The target is a DUF6378 domain-containing protein: MDKTEILRTANEYICNDRASTHGEAENNFTNISRLWSAYLNHPVTPQDVAILMVLLKVVRFKGNPSHVDNAIDMCGYSALAGEIGQSSETRMGVGK

The starting binder is a nanobody, numbered sequentially along its chain: QVQLVESGGGLVQAGGSLRLSCAASGFTNRIREMGWYRQAPGKEREFVAAISRISGSTYYADSVKGRFTISRDNAKNTVYLQMNSLKPEDTAVYYCAVYVPIPGFPDFYKVYWGQGTQVTVSS

The predicted pose of the binder on its target:
């Protein structure tokens, strides 16, 4: 699987088909960030959730470098983190 | 409308073989993993085997390693389970499972289940 196919597959998993997908993804990141914040007693943003998932995939990639699913997911979560970072509520300290 | 159609179950003598298949329809290119679980009467549903749609990596429960082989035909969205050297302990309802990532969060899955196919291994 080459780099073009990896990126296309990541896009398929994060942007997959109909307009209805945006609400589900955003709800999941928001819900996870709320639960993690409460558990840690410390603010965790939706963008933090996306970056923490990238870090998880880095560890899995190190343990199994030939398993392309980890690289696909690193690309997917990085793109999601970037998209979430366009919201003024999640861009801590940038431009201020 | 998504559908999972299982086939290949039946009655077989110990030491025999069966081949299960599960054809998925109504899914787009979102399927990430397909596999098989089984449930014997009075027991919890247990994992048997799975295969990644993308990488082709296979995973097996210890109880079936070396006897069962999972394979796929991505063009048909179909998964197969070749079951060899069958034992009475393999008697169960075998369920097809299809894992579809939640859009925008690939580590969360919706799991779609087949209706199950009975496998009975007589001693």
């Amino acid at each position: 699987m080459d780099k073009t196919e990896i990126l296309r597959t990541a896009n398929e998993y994060i942007c997959n088909d109909r307009a209805s997908t945006h609400g589900e993804a955003e709800n999941n990141f928001t819900n996870i960030s709320r639960l993690w914040s409460a558990y840690l007693n410390h603010p965790v943003t939706p963008q933090d959730v996306a970056i923490l998932m990238v870090l998880l995939k880095v560890v899995r990639f190190k343990g199994n470098p030939s398993h392309v699913d980890n690289a696909i997911d690193m690309c997917g979560y990085s793109a999601l983190a970037g998209e979430i970072g366009q919201s003024s509520e999640t861009r801590m300290g940038v431009g201020k | 409308q998504v559908q999972l159609v299982e086939s290949g179950g039946g009655l077989v003598q110990a030491g025999g073989s069966l081949r299960l298949s599960c054809a998925a329809s109504g899914f787009t290119n979102r399927i990430r993993e397909m596999g098989w679980y089984r449930q014997a009467p009075g027991k919890e549903r247990e994992f048997v085997a799975a295969i990644s749609r993308i990488s082709g990596s296979t995973y097996y429960a210890d109880s079936v390693k070396g006897r069962f082989t999972i394979s796929r035909d991505n063009a048909k969205n179909t998964v197969y389970l070749q079951m060899n050297s069958l034992k009475p302990e393999d008697t169960a309802v075998y369920y097809c499972a299809v894992y579809v990532p939640i859009p925008g969060f690939p580590d969360f899955y919706k799991v779609y289940w087949g209706q199950g196919t009975q496998v009975t291994v007589s001693s």

All structures and effects on binding described here are computed predictions, not measurements.

## Mutant 1: I54Y, G104Y

The starting nanobody is the current lead. Its Ile54, in CDR2, packs against the target's Met1 and Thr9, while Gly104, in CDR3, grazes the target's Tyr13, Ile14, Ala25, Phe29 and Leu80. The double mutant is predicted to have lower affinity and yields no reliable complex. A tyrosine may not fit where glycine sits, though either mutation could be responsible.

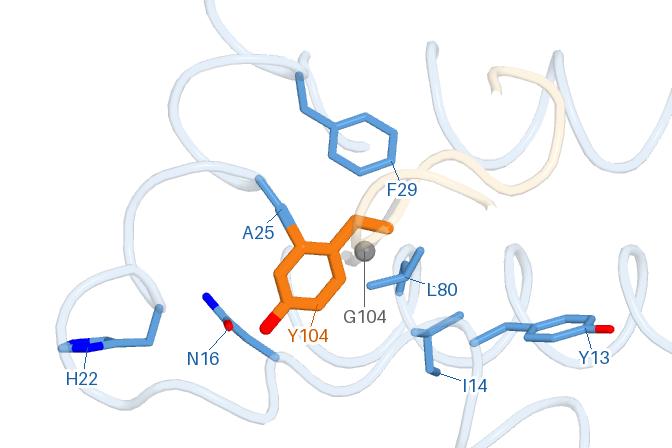
G104Y near the target's Tyr13, Ile14, Phe29 and Leu80, with the old side chain gray, the new one orange and target residues blue. Only one of the repeated predictions is pictured each time, with dashes for its possible hydrogen bonds; a bond that most other predictions lack is treated as absent in the text.

## Mutant 2: G104Q

The same glycine, lying close to the target's mostly hydrophobic surface, now changes alone. The binder bearing G104Q is expected to stick less well than the current lead, and its placement is uncertain. Both replacements suggest that this spot has little room, or that the loop needs glycine's backbone freedom.

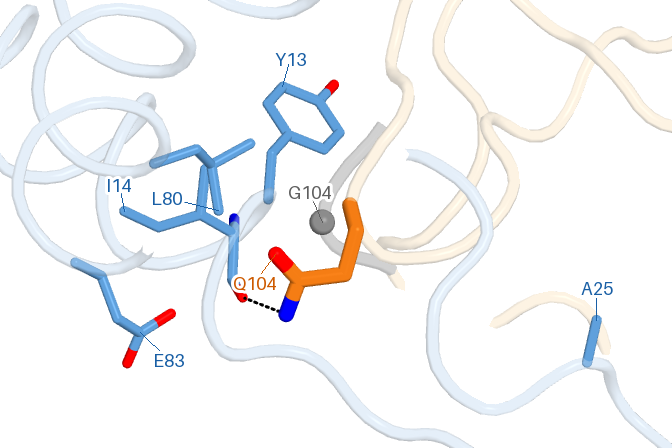
G104Q beside the target's Tyr13, Ile14, Ala25 and Leu80.

## Mutant 3: N29Y, R32E, Y59K

In CDR1, Asn29 rests on the target's Glu12, and Arg32 packs on its Tyr13 and forms a salt bridge with its Asp73. CDR2's Tyr59 brushes the target's His67. Carrying these mutations, the binder is predicted to attach less firmly, with no dependable pose. Glu32 would face Asp73 with a like charge, a plausible cause that is not isolated here.

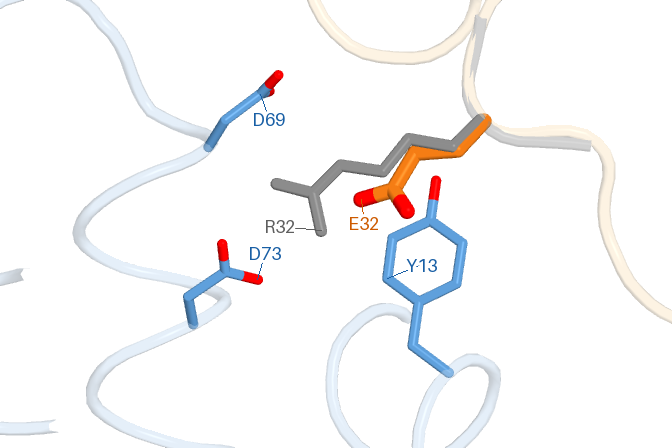
R32E, laid onto the lead's pose, with the target's Tyr13, Asp69 and Asp73.

## Mutant 4: R53G, S55D, D107T

In CDR2, Arg53 has no lasting contact and Ser55 skims the target's His67, Val68 and Asp69. CDR3's Asp107 packs on the target's Met53 and Tyr77, hydrogen-bonds to Tyr77 and pairs with Lys57, despite lying near Asp73. The mutations are predicted to make the binder inferior to the current lead, and no convincing complex emerges. Thr107 cannot keep the salt bridge, and Asp55 may repel the target's Asp69.

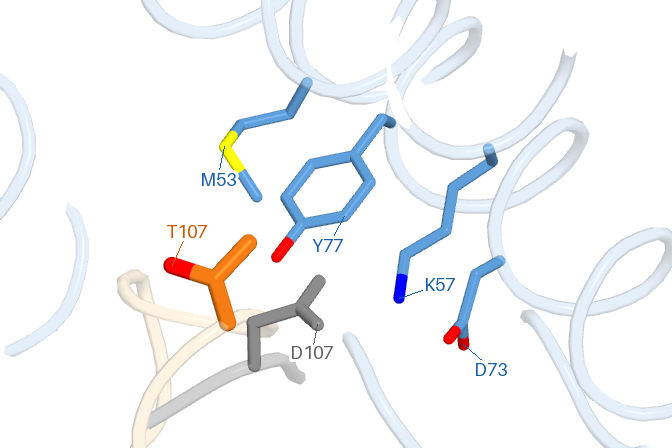
D107T, laid onto the lead's pose, with the target's Met53, Lys57, Asp73 and Tyr77.

## Mutant 5: S55G, I102S, K110R

Ser55 lies at the edge of the target's His67 to Asp69 stretch. In CDR3, Ile102 lightly touches the target's Tyr13 and Asn28, and Lys110 has no steady partner. This combination is computed to lower affinity, leaving the binding mode unresolved. Such faint original contacts do not explain the loss.

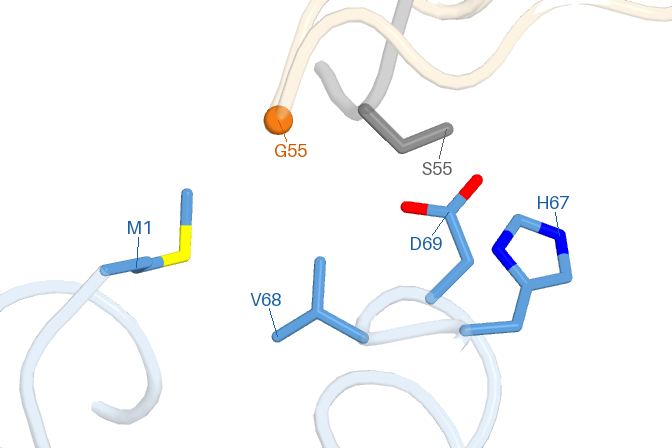
S55G near the target's His67, Val68 and Asp69.

## Mutant 6: P103I

CDR3's Pro103 packs against the target's Asn16. The binder bearing P103I is predicted to stick about as well as the current lead, which stays in place. Ile103 packs on the target's Thr21 instead. The binder's Arg32 gains packing on Asp69 and Pro106 on Asp73, but Ser52 loses its hydrogen bond to Asp69 and Pro106 leaves Ile14. These shifts seem to cancel.

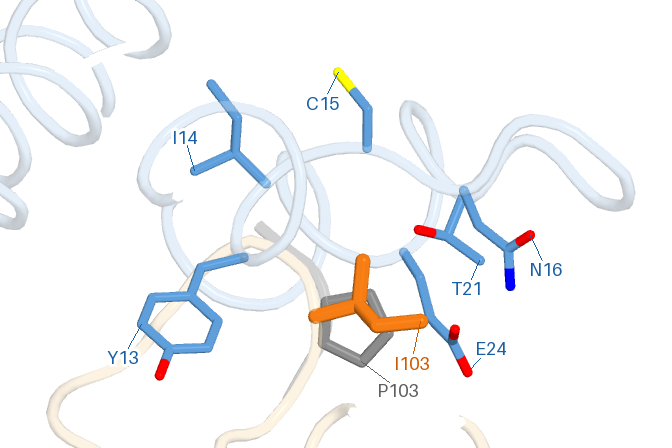
P103I among the target's Ile14, Asn16 and Thr21.

## Mutant 7: R32T

Arg32, which spans the target's Tyr13 and Asp73, is the only residue changed. Carrying R32T, the binder is expected to attach less firmly, and it finds no well-defined position. Threonine is short and uncharged, so it probably cannot replace either the packing or the salt bridge.

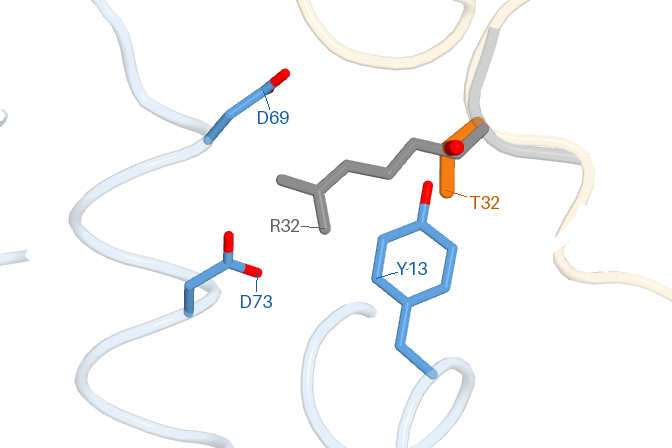
R32T, laid onto the lead's pose, with the target's Tyr13, Asp69 and Asp73.

## Mutant 8: D107E

This mutation keeps the charge of Asp107, partner to the target's Lys57 and Tyr77, and adds one methylene group. It is predicted to leave the binder inferior to the current lead, without a trustworthy pose. Charge alone appears insufficient: the longer side chain may misalign those bonds or approach the target's Asp73.

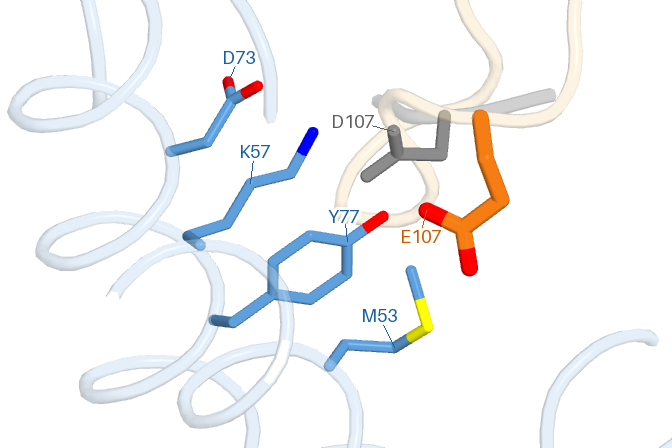
D107E, laid onto the lead's pose, with the target's Lys57, Asp73 and Tyr77.

## Mutant 9: R32Y, S52N, P103Y

Arg32 pairs with the target's Asp73, CDR2's Ser52 hydrogen-bonds to its Asp69, and Pro103 rests on its Asn16. The triple mutant is predicted to have reduced affinity and cannot be placed reliably. Losing the arginine may be enough, as with R32T, but the other mutations could contribute.

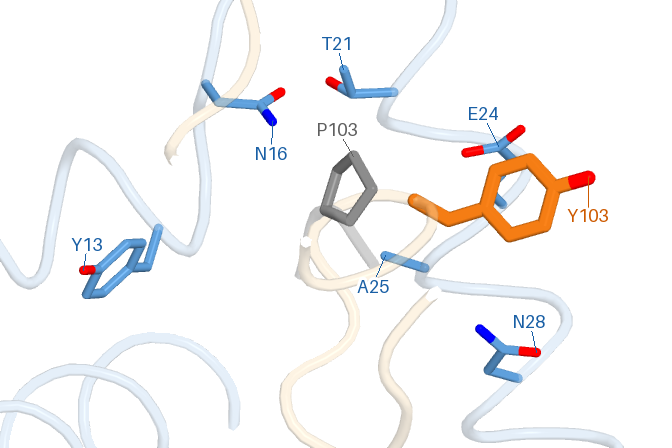
P103Y, laid onto the lead's pose, near the target's Asn16, Thr21 and Asn28.

## Mutant 10: P106E

CDR3's Pro106 packs against the target's Ile14 and Tyr77. The binder bearing P106E is expected to stick worse than the current lead, with no settled orientation. A carboxylate probably suits this nonpolar patch poorly, especially with the target's Asp73 nearby.

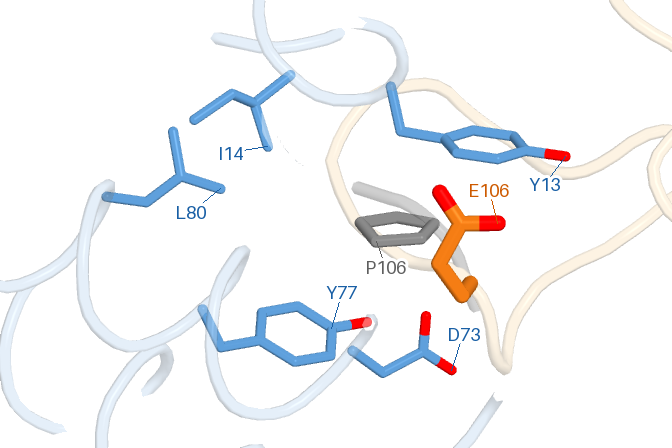
P106E beside the target's Ile14, Asp73 and Tyr77.

## Mutant 11: K110E

This mutation reverses the charge of Lys110, which makes no persistent contact with the target. Carrying K110E, the binder is predicted to attach more firmly, and it becomes the current lead. Glu110 has no steady partner either, so contacts do not explain the gain. An indirect effect on CDR3 is possible.

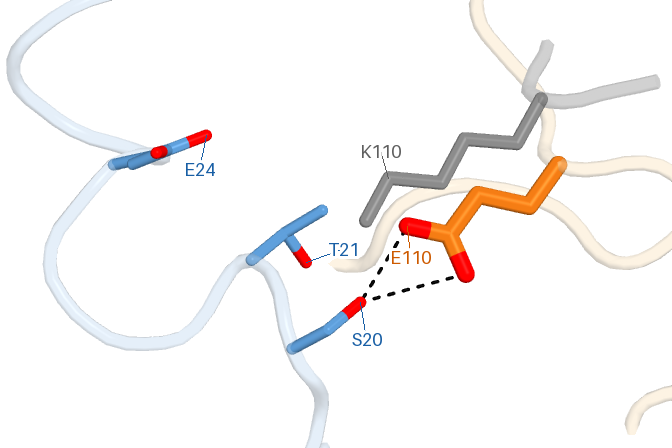
K110E with the target's Ser20, Thr21 and Glu24.

## Mutant 12: I102A, E110Y

Ile102 grazes the target's Tyr13 and Asn28, while Glu110 stays clear of the target. In predicted binding, the pair puts the binder on par with the current lead, and it is not carried forward. Ala102 just reaches the target's Tyr13, and Tyr110 its Glu24. Unless the effects offset each other, neither bulk at 102 nor negative charge at 110 seems essential.

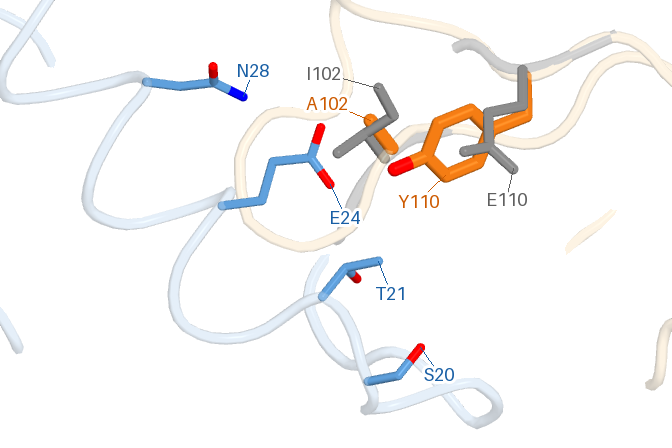
I102A and E110Y with the target's Thr21, Glu24 and Asn28.

## Mutant 13: I54P, I102D, P106L

In the current lead, Ile54 packs on the target's Met1, Thr9 and Ile72, Ile102 brushes its Tyr13 and Asn28, and Pro106 sits on its Ile14 and Tyr77. The combination is predicted to enhance affinity greatly and becomes the current lead.

Leu106 covers the target's Tyr13, Ile14, Asp73, Gly76 and Tyr77, with a backbone hydrogen bond to Tyr77. Asp102 hydrogen-bonds to the target's Asn28, and Pro54 packs on its Asp69 and Ile72. New hydrogen bonds also link the binder's Ile31 backbone to Tyr13, Ser55 to Asp69 and Ser57 to His67. Leucine plausibly fills the nonpolar patch better while CDR2 settles closer, but no mutation can be credited alone.

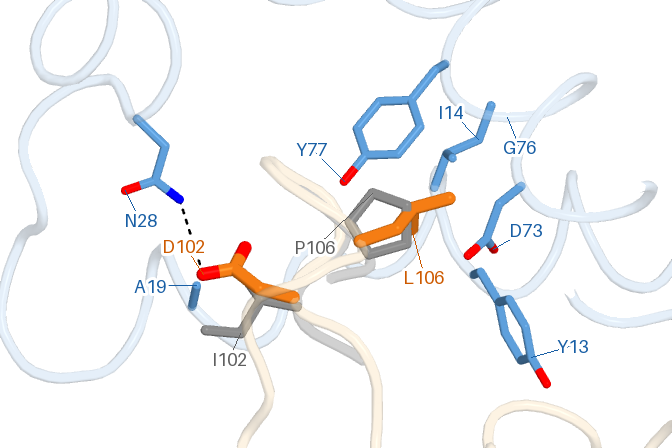
P106L and I102D with the target's Tyr13, Ile14, Asn28 and Tyr77.

## Mutant 14: N29S, E33Y

In CDR1, Asn29 packs on the target's Glu12, and Glu33 has no stable contact. The binder bearing both mutations is expected to stick better than the current lead and replaces it.

Ser29 keeps the packing and adds a hydrogen bond to Glu12, while the binder's Arg30 gains packing and a salt bridge there. Asp107 loses its packing on the target's Met53, and Phe108 on Ile32. The small hydroxyl side chain may let CDR1 close around Glu12. Tyr33 makes no steady contact, though an indirect contribution remains possible.

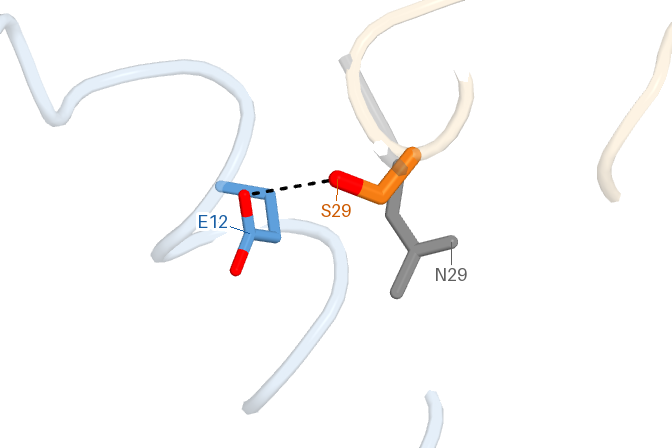
N29S beside the target's Glu12.

## Mutant 15: S55T, F105I, D107S

Ser55 now hydrogen-bonds to the target's Asp69. CDR3's Phe105 packs among the target's Asn28, Phe29, Ile32, Met53 and Tyr77, and Asp107 bonds to its Lys57 and Tyr77. Carrying these mutations, the binder is predicted to attach far less firmly, and no credible complex forms. Isoleucine may underfill the phenyl ring's pocket, and serine forfeits the salt bridge, but the effects cannot be separated.

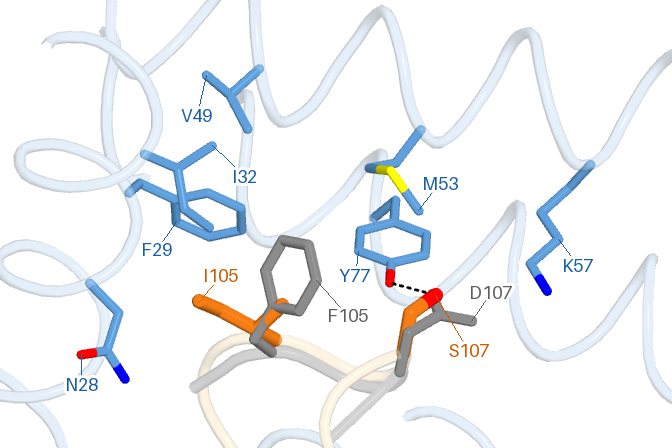
F105I and D107S with the target's Phe29, Ile32, Met53, Lys57 and Tyr77.

## Mutant 16: S29V, R32N

Ser29 hydrogen-bonds to the target's Glu12, and Arg32 holds its Tyr13 and Asp73. The mutations are predicted to make the binder far inferior to the current lead.

Val29 loses steady contact, and Asn32 only grazes Tyr13. The binder's Arg30 trades Glu12 for a salt bridge to Glu5, and Ser52 loses its bond to Asp69. Thr28 gains a hydrogen bond to the target's Glu12 and Ile31 packs on its Thr9, apparently without compensating. CDR1 seems to slip once both polar anchors are gone.

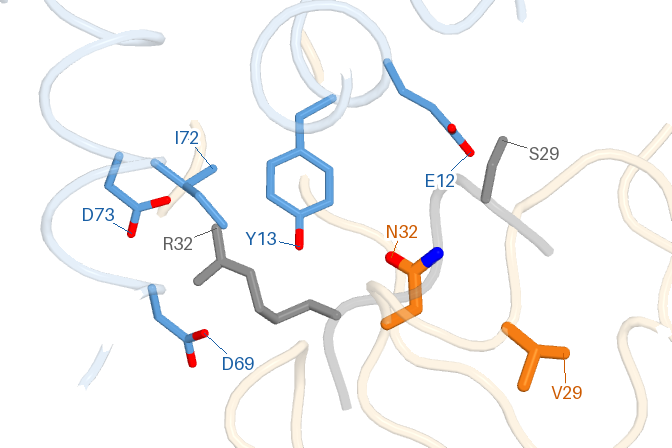
R32N and S29V with the target's Glu12, Tyr13 and Asp73.

## What the predictions favor

The best design is mutant 14, which carries N29S, E33Y, I54P, I102D, P106L and K110E. It is predicted to bind far better than the starting nanobody, with a confidently modelled interface.

Its sequence is: QVQLVESGGGLVQAGGSLRLSCAASGFTSRIRYMGWYRQAPGKEREFVAAISRPSGSTYYADSVKGRFTISRDNAKNTVYLQMNSLKPEDTAVYYCAVYVPDPGFLDFYEVYWGQGTQVTVSS

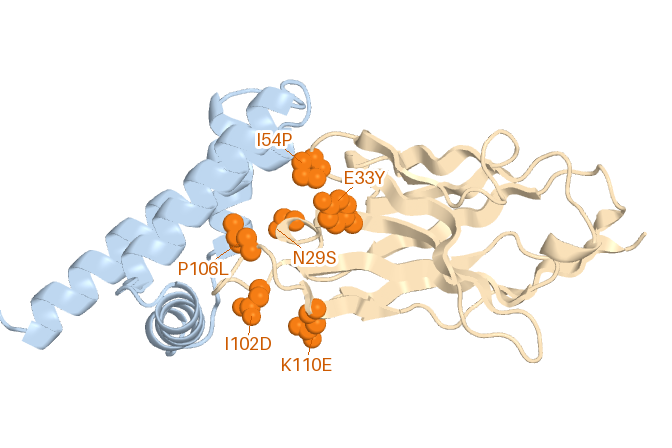
The final complex, with the target pale blue, the binder pale orange and side chains that differ from the start as orange spheres.

The predictions favor a hydrophobic CDR3 tip. The binder's Phe105 sits against the target's Phe29, Ile32, Met53 and Tyr77, and Leu106 spreads over its Tyr13, Ile14 and Gly76. Beside them, glycine is preferred at 104, and aspartate at 107 reaches the target's Lys57 and Tyr77.

Around this core, the target's acidic residues favor positive charges and small hydrogen-bond donors. The binder's Arg32 meets Asp73, Arg30 meets Glu12 and Asp17, and Ser29 bonds to Glu12. In CDR2, Ser52 and Ser55 bond to the target's Asp69, Ser57 bonds to its His67, and Pro54 rests on its Ile72. Binder positions 102, 103 and 110 appear more tolerant.

The single mutations argue most clearly against enlarging Gly104, placing an acid at 106, lengthening Asp107, or exchanging Arg32 for a short neutral residue.